Interviewer: The target is an N-carbamoylputrescine amidase (aliphatic amidase AmiE), or possibly one domain of it: MKNLSISFLHLAPITSDIAHNRKLVEQGVKVAAQQGAHWVITPELCIPGYLFMEAIGTDWILPQPDPWMNSFLGLVKEHSLTVFLSHPERDLATDKLYNTVFVINAEGEIIGKHRKVKALGGAESWSTSGWKINPIECDGIKTGILICADGYKNEIAQVFKDKGAQLLVSPVSWGPGHCGPDGEWEARSADTGLPMMVCNRSGKEEGELDYTLAESVVAQNGKRILEATSDRSVVLSFDWDVDSMSMISTEFERTYL

The starting design is an 84-residue minibinder: RKVYDIDKAEEMSNKELMQAMLSYLFDIVDLVDPKDKPFYNALGWAIQRLNWNPNPDHKTLITSAKELYKLKKKLEKEHEERQQ

Backbone model:
Amino acid sequence: MKNLSISFLHLAPITSDIAHNRKLVEQGVKVAAQQGAHWVITPELCIPGYLFMEAIGTDWILPQPDPWMNSFLGLVKEHSLTVFLSHPERDLATDKLYNTVFVINAEGEIIGKHRKVKALGGAESWSTSGWKINPIECDGIKTGILICADGYKNEIAQVFKDKGAQLLVSPVSWGPGHCGPDGEWEARSADTGLPMMVCNRSGKEEGELDYTLAESVVAQNGKRILEATSDRSVVLSFDWDVDSMSMISTEFERTYL
Amino acid sequence: RKVYDIDKAEEMSNKELMQAMLSYLFDIVDLVDPKDKPFYNALGWAIQRLNWNPNPDHKTLITSAKELYKLKKKLEKEHEERQQ
Repeated sequence: MKNLSISFLHLAPITSDIAHNRKLVEQGVKVAAQQGAHWVITPELCIPGYLFMEAIGTDWILPQPDPWMNSFLGLVKEHSLTVFLSHPERDLATDKLYNTVFVINAEGEIIGKHRKVKALGGAESWSTSGWKINPIECDGIKTGILICADGYKNEIAQVFKDKGAQLLVSPVSWGPGHCGPDGEWEARSADTGLPMMVCNRSGKEEGELDYTLAESVVAQNGKRILEATSDRSVVLSFDWDVDSMSMISTEFERTYL
Repeated sequence: RKVYDIDKAEEMSNKELMQAMLSYLFDIVDLVDPKDKPFYNALGWAIQRLNWNPNPDHKTLITSAKELYKLKKKLEKEHEERQQ
């Protein structure tokens, strides 16, 4: 039995407060490391918040790695973690912006990334849709990444499955409500036969976005194995058996930040 | 994936109508050129604003879902014609 300790940073970022949110992510990573995590997963757009564009625009979005990312790579290396970091990026060649998850290994190297394919208009109008759908090998595990709405339909998840993904990681900002989750995560796990590890968030953003009842979830075979909400930033940790690709834990271990 | 029968829109709840509109939006996203951002952005904002309303008018949702479905079908037809 090979045990993989996984932590979700179920954070409550403050809209547009980049400095605060960077510290919050760093704190979450350190807490996860203290608990013996191998993998740390962040929620979608944890650095700027979801509704950042009207408040701070997009000029702050740089090619990656930028100076903060370089220091963060050092932090990841210091703790020998694999980290799935949600962070927007600027493509230097085209000047286009993307909603991206970077995969950082235990050596502090960016080993791959996924650009959100299903970027909605409106609040996400700053971003361009990605087109590459490739698993990333993380500690010997071929991992597919579905950023929020990437998981809405099976088509993207199916491409990851067809390319040999063994599990799906899904950073999201997906609050409850009329357009909230309605069985999509369970369906992706059933359709592909792959576990789906969904790192959601908490907090409230300006307007009507209330994530205090938003769920982080592990789904497998069409069912939720673990789920949690929080009204504040929390690290949600569990143990995963890599040999059987199955849950060891019976509940999330919670550590408030 | 869920399929919504738009001919039964009057029988659908507010949640079902909103989910139908979201499904139609994602189908539309697959059909539009990203370079047509002003139209695409306006559509996305309209849907997001409806989602943010805790008590949307039921008749307005029926009308909106039907019109969004019509747009989806129009774009599907135009897309098929461009593939020929």

What is the site like?

Designer: It is mostly loops. The target presents a stretch from K118 to S125, another from G177 to D182, and nearby Y50, L51, Y152 and K153. The binder faces them with two helices. Every structure and binding effect here is a model's prediction, not an experimental finding. Each variant is compared with the template, meaning the best design so far.

Interviewer: Does making N14→Q and N41→W in the binder sacrifice binding strength?

Designer: Yes, a large loss is predicted. N14, in helix 1, only grazes the target's H178, while N41, in helix 2, rests against its S125. The variant has no reliable pose. Tryptophan may be too bulky there, but the two swaps can't be separated.

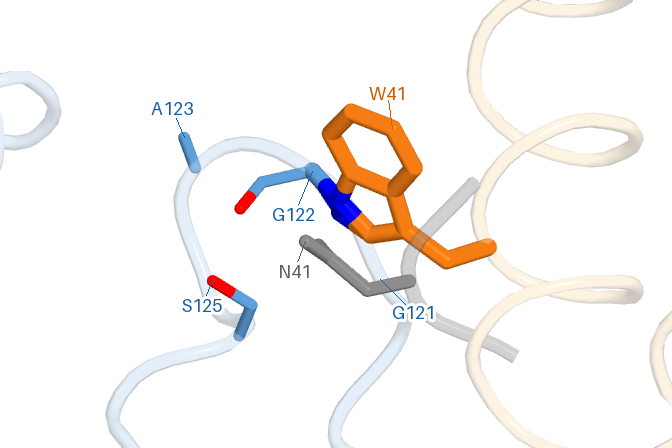
N41→W near target G121, G122, A123 and S125, with the old side chain gray, the new one orange and target residues blue. These views use one predicted model apiece and draw its polar contacts as dashes; the text counts only contacts that most of the models share.

Interviewer: I'm thinking about W45→S. Worth it?

Designer: Probably not; binding is predicted to fall. W45, in helix 2, lies against the target's G122 and A123, and with serine the binder finds no convincing placement. A broad ring can cover such small residues, which serine presumably cannot.

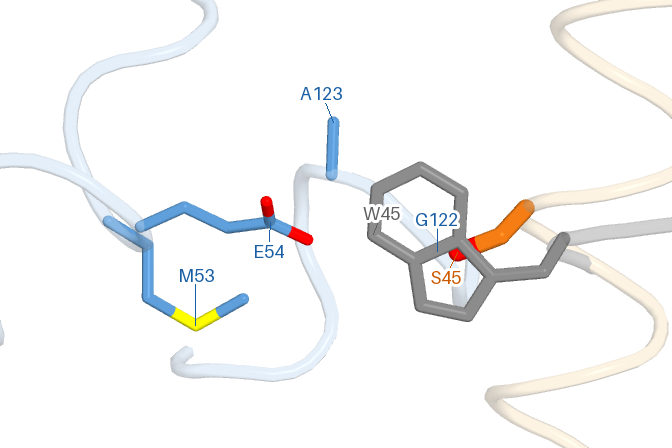
W45→S near target M53, E54, G122 and A123.

Interviewer: Classify the effect of G44→A on binding: increased, decreased or unchanged.

Designer: Increased, by prediction, so A44 enters the template. This helix 2 glycine brushes the target's G121 and G122, and alanine also brushes L120. The binder's Y40 gains a hydrogen bond to the L120 backbone, W45 reaches L51 and N51 reaches G177, while K2 loses its salt bridge and Q19 its hydrogen bonds. Alanine may help by steadying the helix while staying small.

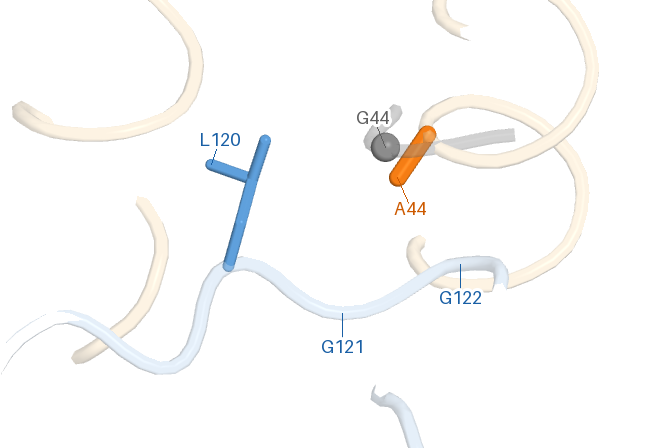
G44→A beside target L120, G121 and G122.

Interviewer: Would N51→V with W52→H make a stronger or weaker candidate?

Designer: Much weaker, the model suggests. At the end of helix 2, N51 hydrogen-bonds to the backbone of target H178 and C179, and W52 sits against Y50 and L209. Valine has no polar side chain and histidine offers less surface, so either could explain why no dependable pose emerges.

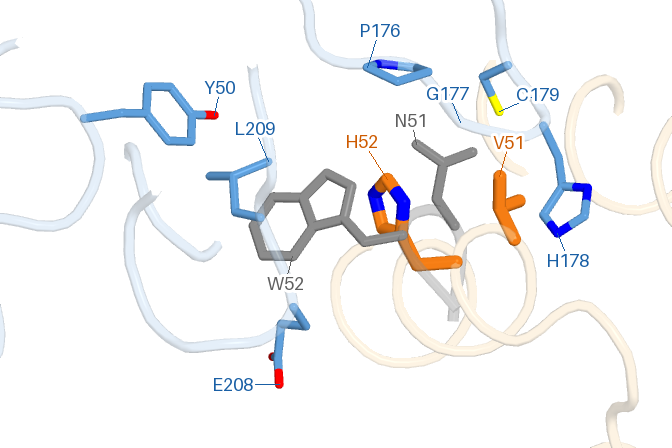
W52→H and N51→V laid onto the template's pose, near target Y50, G177, H178, C179 and L209.

Interviewer: Is the variant with F26→W and N53→S a stronger or weaker binder than the template?

Designer: Far weaker, as modelled. F26, in helix 1, packs against the target's K118 and L120, and the backbone of loop residue N53 bonds to H178. The variant can't be placed with confidence. The larger ring may crowd the site, though serine could also disturb the loop.

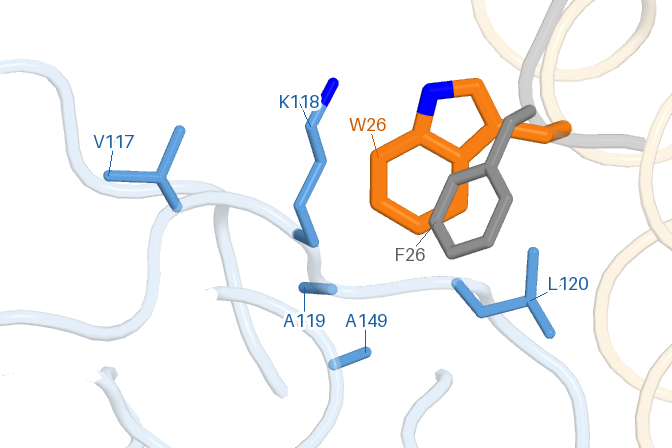
F26→W laid onto the template's pose, near target K118, A119, L120 and A149.

Interviewer: Does Q19→Y sacrifice binding strength?

Designer: Yes, the predicted cost is heavy. Q19, in helix 1, touches the target's C179. With tyrosine there is no trustworthy pose, so the contacts can't say why.

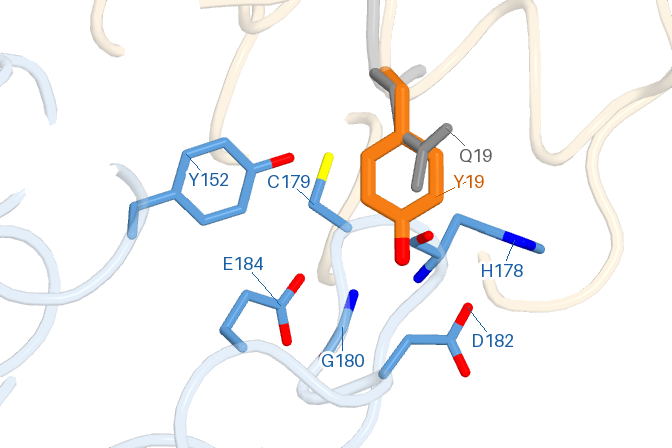
Q19→Y laid onto the template's pose, near target Y152, C179, G180, D182 and E184.

Interviewer: How about N51→V alone? Worth it?

Designer: Probably not; a steep fall is predicted. Again no reliable pose appears, so this swap is damaging even with W52 intact. I infer that the target's backbone at H178 and C179 needs asparagine's amide as a partner. Valine's branching also suits helices poorly.

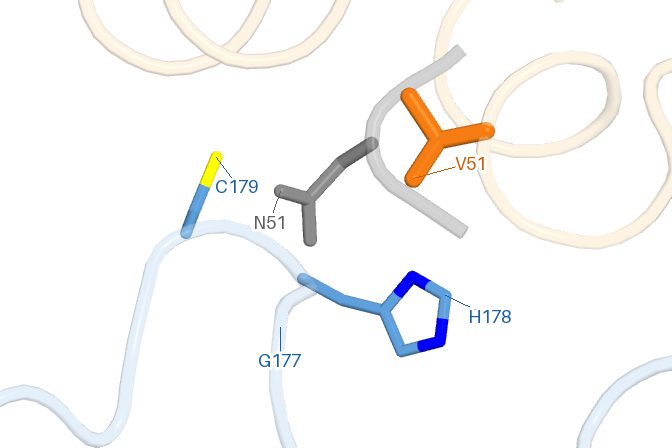
N51→V beside target G177, H178 and C179.

Interviewer: Classify the effect of Q19→Y together with L22→F.

Designer: Predicted binding is increased, and both join the template. Where Q19 touched C179, Y19 spreads across the target's C179, G180, D182 and E184, hydrogen-bonding to E184 and the G180 backbone. One helical turn away, F22 keeps leucine's contacts with L120 and C179 but drops Y152. The binder's Q48 also gains L120. Since tyrosine alone fares badly, phenylalanine may help seat it, but we have no prediction for L22→F by itself.

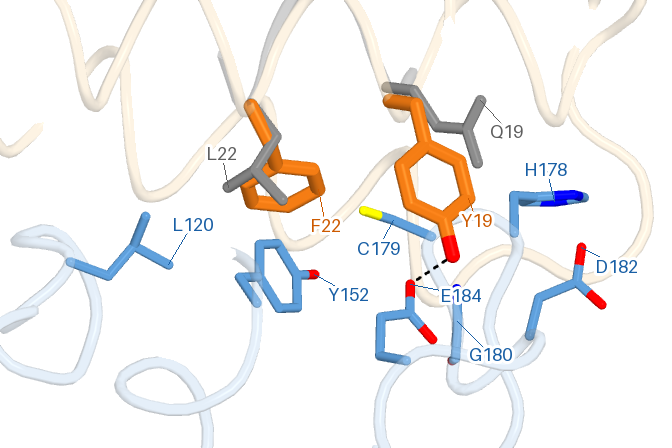
Q19→Y and L22→F near target L120, Y152, C179, G180, D182 and E184.

Interviewer: Would F26→M with Y40→R be a stronger or weaker candidate?

Designer: Considerably weaker, it seems from the prediction. M26 still meets the target's K118 and L120, trading A149 for Y152. R40 holds no lasting contact, whereas Y40 bonded to the L120 backbone. The binder's D30 and W45 gain polar contacts, but Q48 and W52 lose packing. Replacing rigid rings with flexible chains may loosen the fit, though neither swap can be singled out.

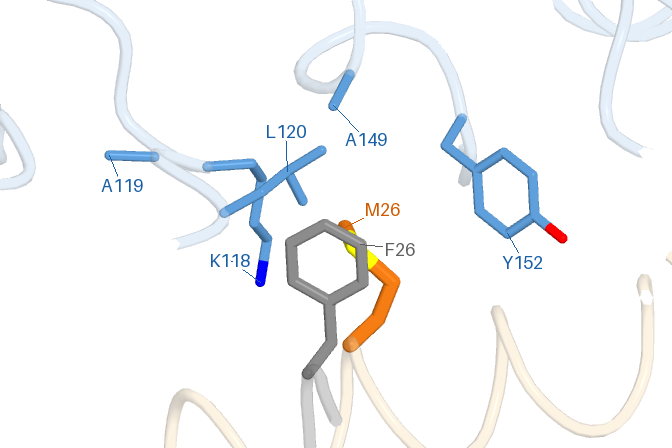
F26→M near target K118, A119, L120, A149 and Y152.

Interviewer: Is the S23→D variant stronger or weaker than the template?

Designer: Stronger in the model, and it becomes the template. Serine, in helix 1, hardly reaches the target's K153. Aspartate forms a salt bridge with it and a hydrogen bond to Y152. A negative charge beside that lysine plausibly explains the gain.

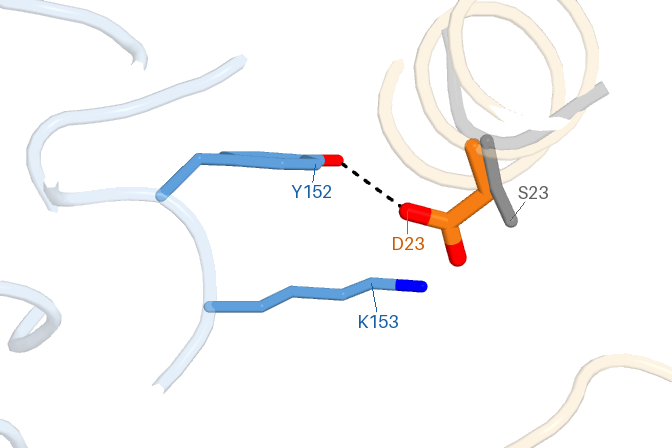
S23→D beside target Y152 and K153.

Interviewer: Does M18→L sacrifice binding strength?

Designer: Yes, a great deal, by prediction. M18, in helix 1, leans on the target's H178, while leucine makes no steady contact. The D23 salt bridge also goes, along with the hydrogen bonds from Y19's backbone to Y152 and from Y40 to L120. Methionine's longer, unbranched chain may be needed to reach H178 and keep the binder aligned.

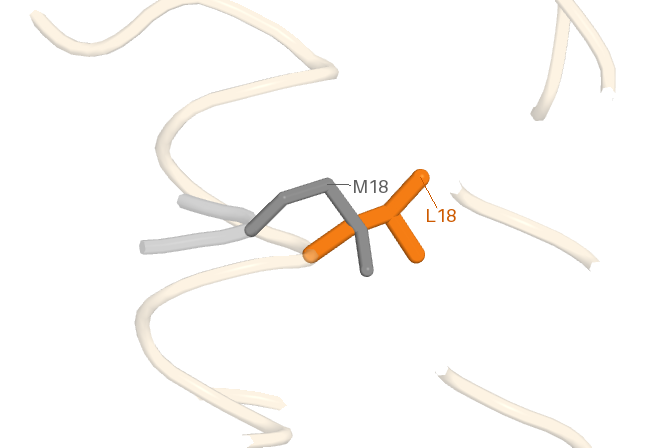
M18→L with the old binder laid onto the new pose, and no target residue close enough to draw.

Interviewer: I'm considering Y19→F with W45→F. Worth it?

Designer: Probably not; binding is expected to drop sharply. F19 still packs against the target but, lacking the hydroxyl, loses the hydrogen bonds to G180 and E184. F45 keeps G122 and A123 but no longer reaches L51. The binder's K15 picks up packing on D182, apparently too little to compensate. Either swap could be responsible.

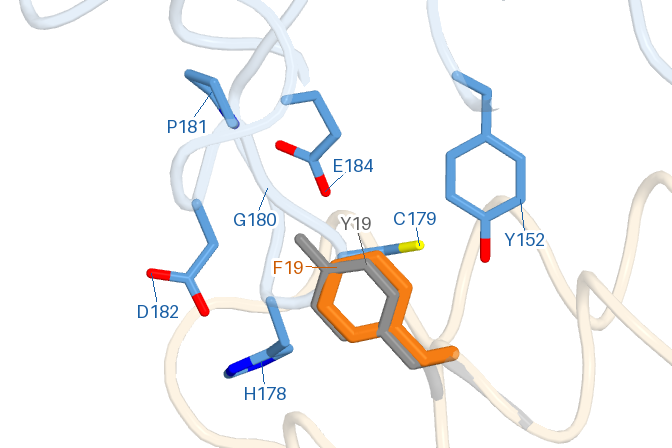
Y19→F near target Y152, C179, G180, D182 and E184.

Interviewer: Classify the effect of R1→K.

Designer: Essentially unchanged in the prediction, so the template keeps arginine. R1, at the binder's tip, hydrogen-bonds to the target's Y152. Lysine loses that bond and sits near the like-charged R188, which suggests this end contributes little.

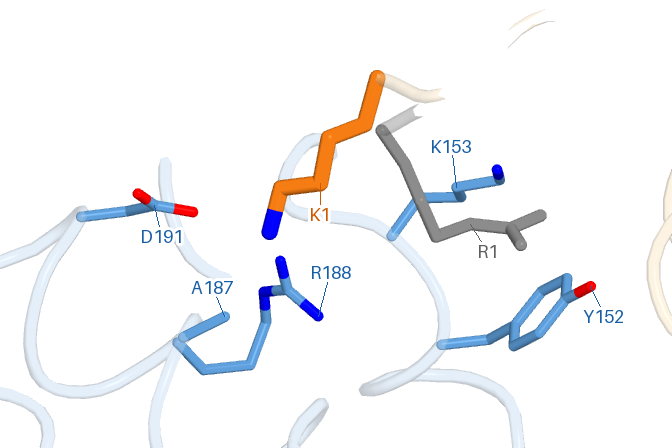
R1→K near target Y152, K153 and R188.

Interviewer: Would D23→S with F26→P be a stronger or weaker candidate?

Designer: Much weaker, the prediction indicates. Serine gives up the bonds to target Y152 and K153, undoing an earlier gain. P26 touches K118 and L120 but loses A149 and Y152, and the binder's L25 and Q48 slip off L120. Proline probably distorts helix 1 as well, though its share of the loss is unknown.

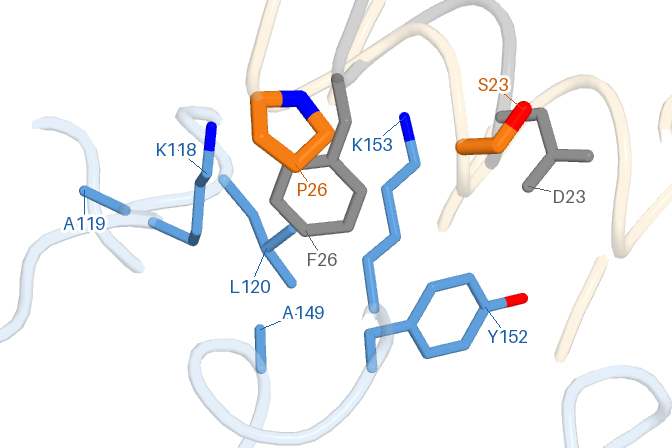
F26→P and D23→S near target K118, L120, A149, Y152 and K153.

Interviewer: Is the variant with F26→L and P54→F stronger or weaker than the template?

Designer: Weaker by a wide margin, as computed. F26 packs against the target's K118, L120, A149 and Y152, while loop residue P54 just skims H178 and E208. No credible pose results. Leucine may underfill the patch, or losing proline may loosen the loop.

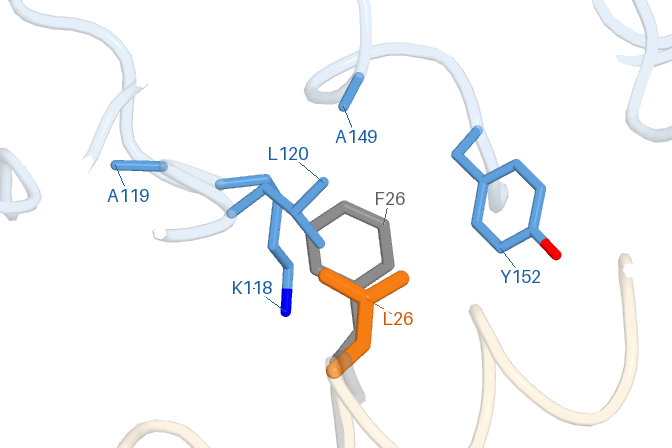
F26→L laid onto the template's pose, near target K118, L120, A149 and Y152.

Interviewer: Which design comes out best overall?

Designer: The one carrying G44→A, Q19→Y, L22→F and S23→D. It is predicted to bind far better than the start, with a confidently modelled interface: RKVYDIDKAEEMSNKELMYAMFDYLFDIVDLVDPKDKPFYNALAWAIQRLNWNPNPDHKTLITSAKELYKLKKKLEKEHEERQQ

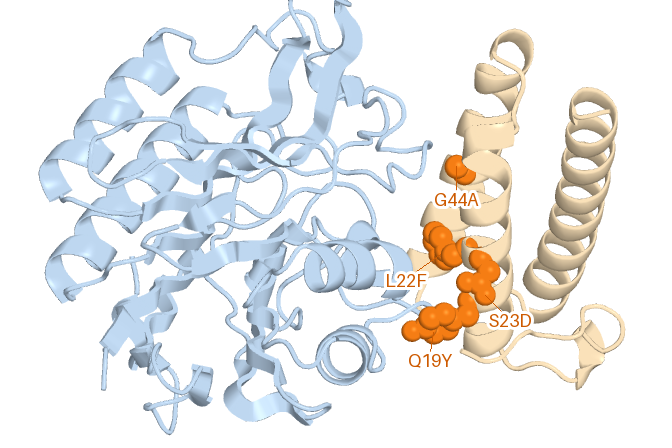
The whole final complex, with the target pale blue, the binder pale orange and side chains that differ from the start as orange spheres.

Interviewer: So what does this target want from a binder?

Designer: The predictions favor packing around its L120 and polar partners for its exposed loop backbone. On binder helix 1, that means methionine at 18 reaching H178, tyrosine at 19 paired with phenylalanine at 22, and aspartate at 23 facing K153. Phenylalanine at 26 looks worth keeping, although every replacement comes with a second swap.

On helix 2, they favor alanine over glycine at 44, a broad tryptophan at 45 and asparagine at 51 for the H178 and C179 backbone. Y40 and W52 also hold contacts, but the evidence for them comes from paired swaps.

They argue against leucine at 18, serine at 45, valine at 51 and tyrosine at 19 without its neighbor F22. That pair also shows why a swap that fares badly alone can deserve another look in combination.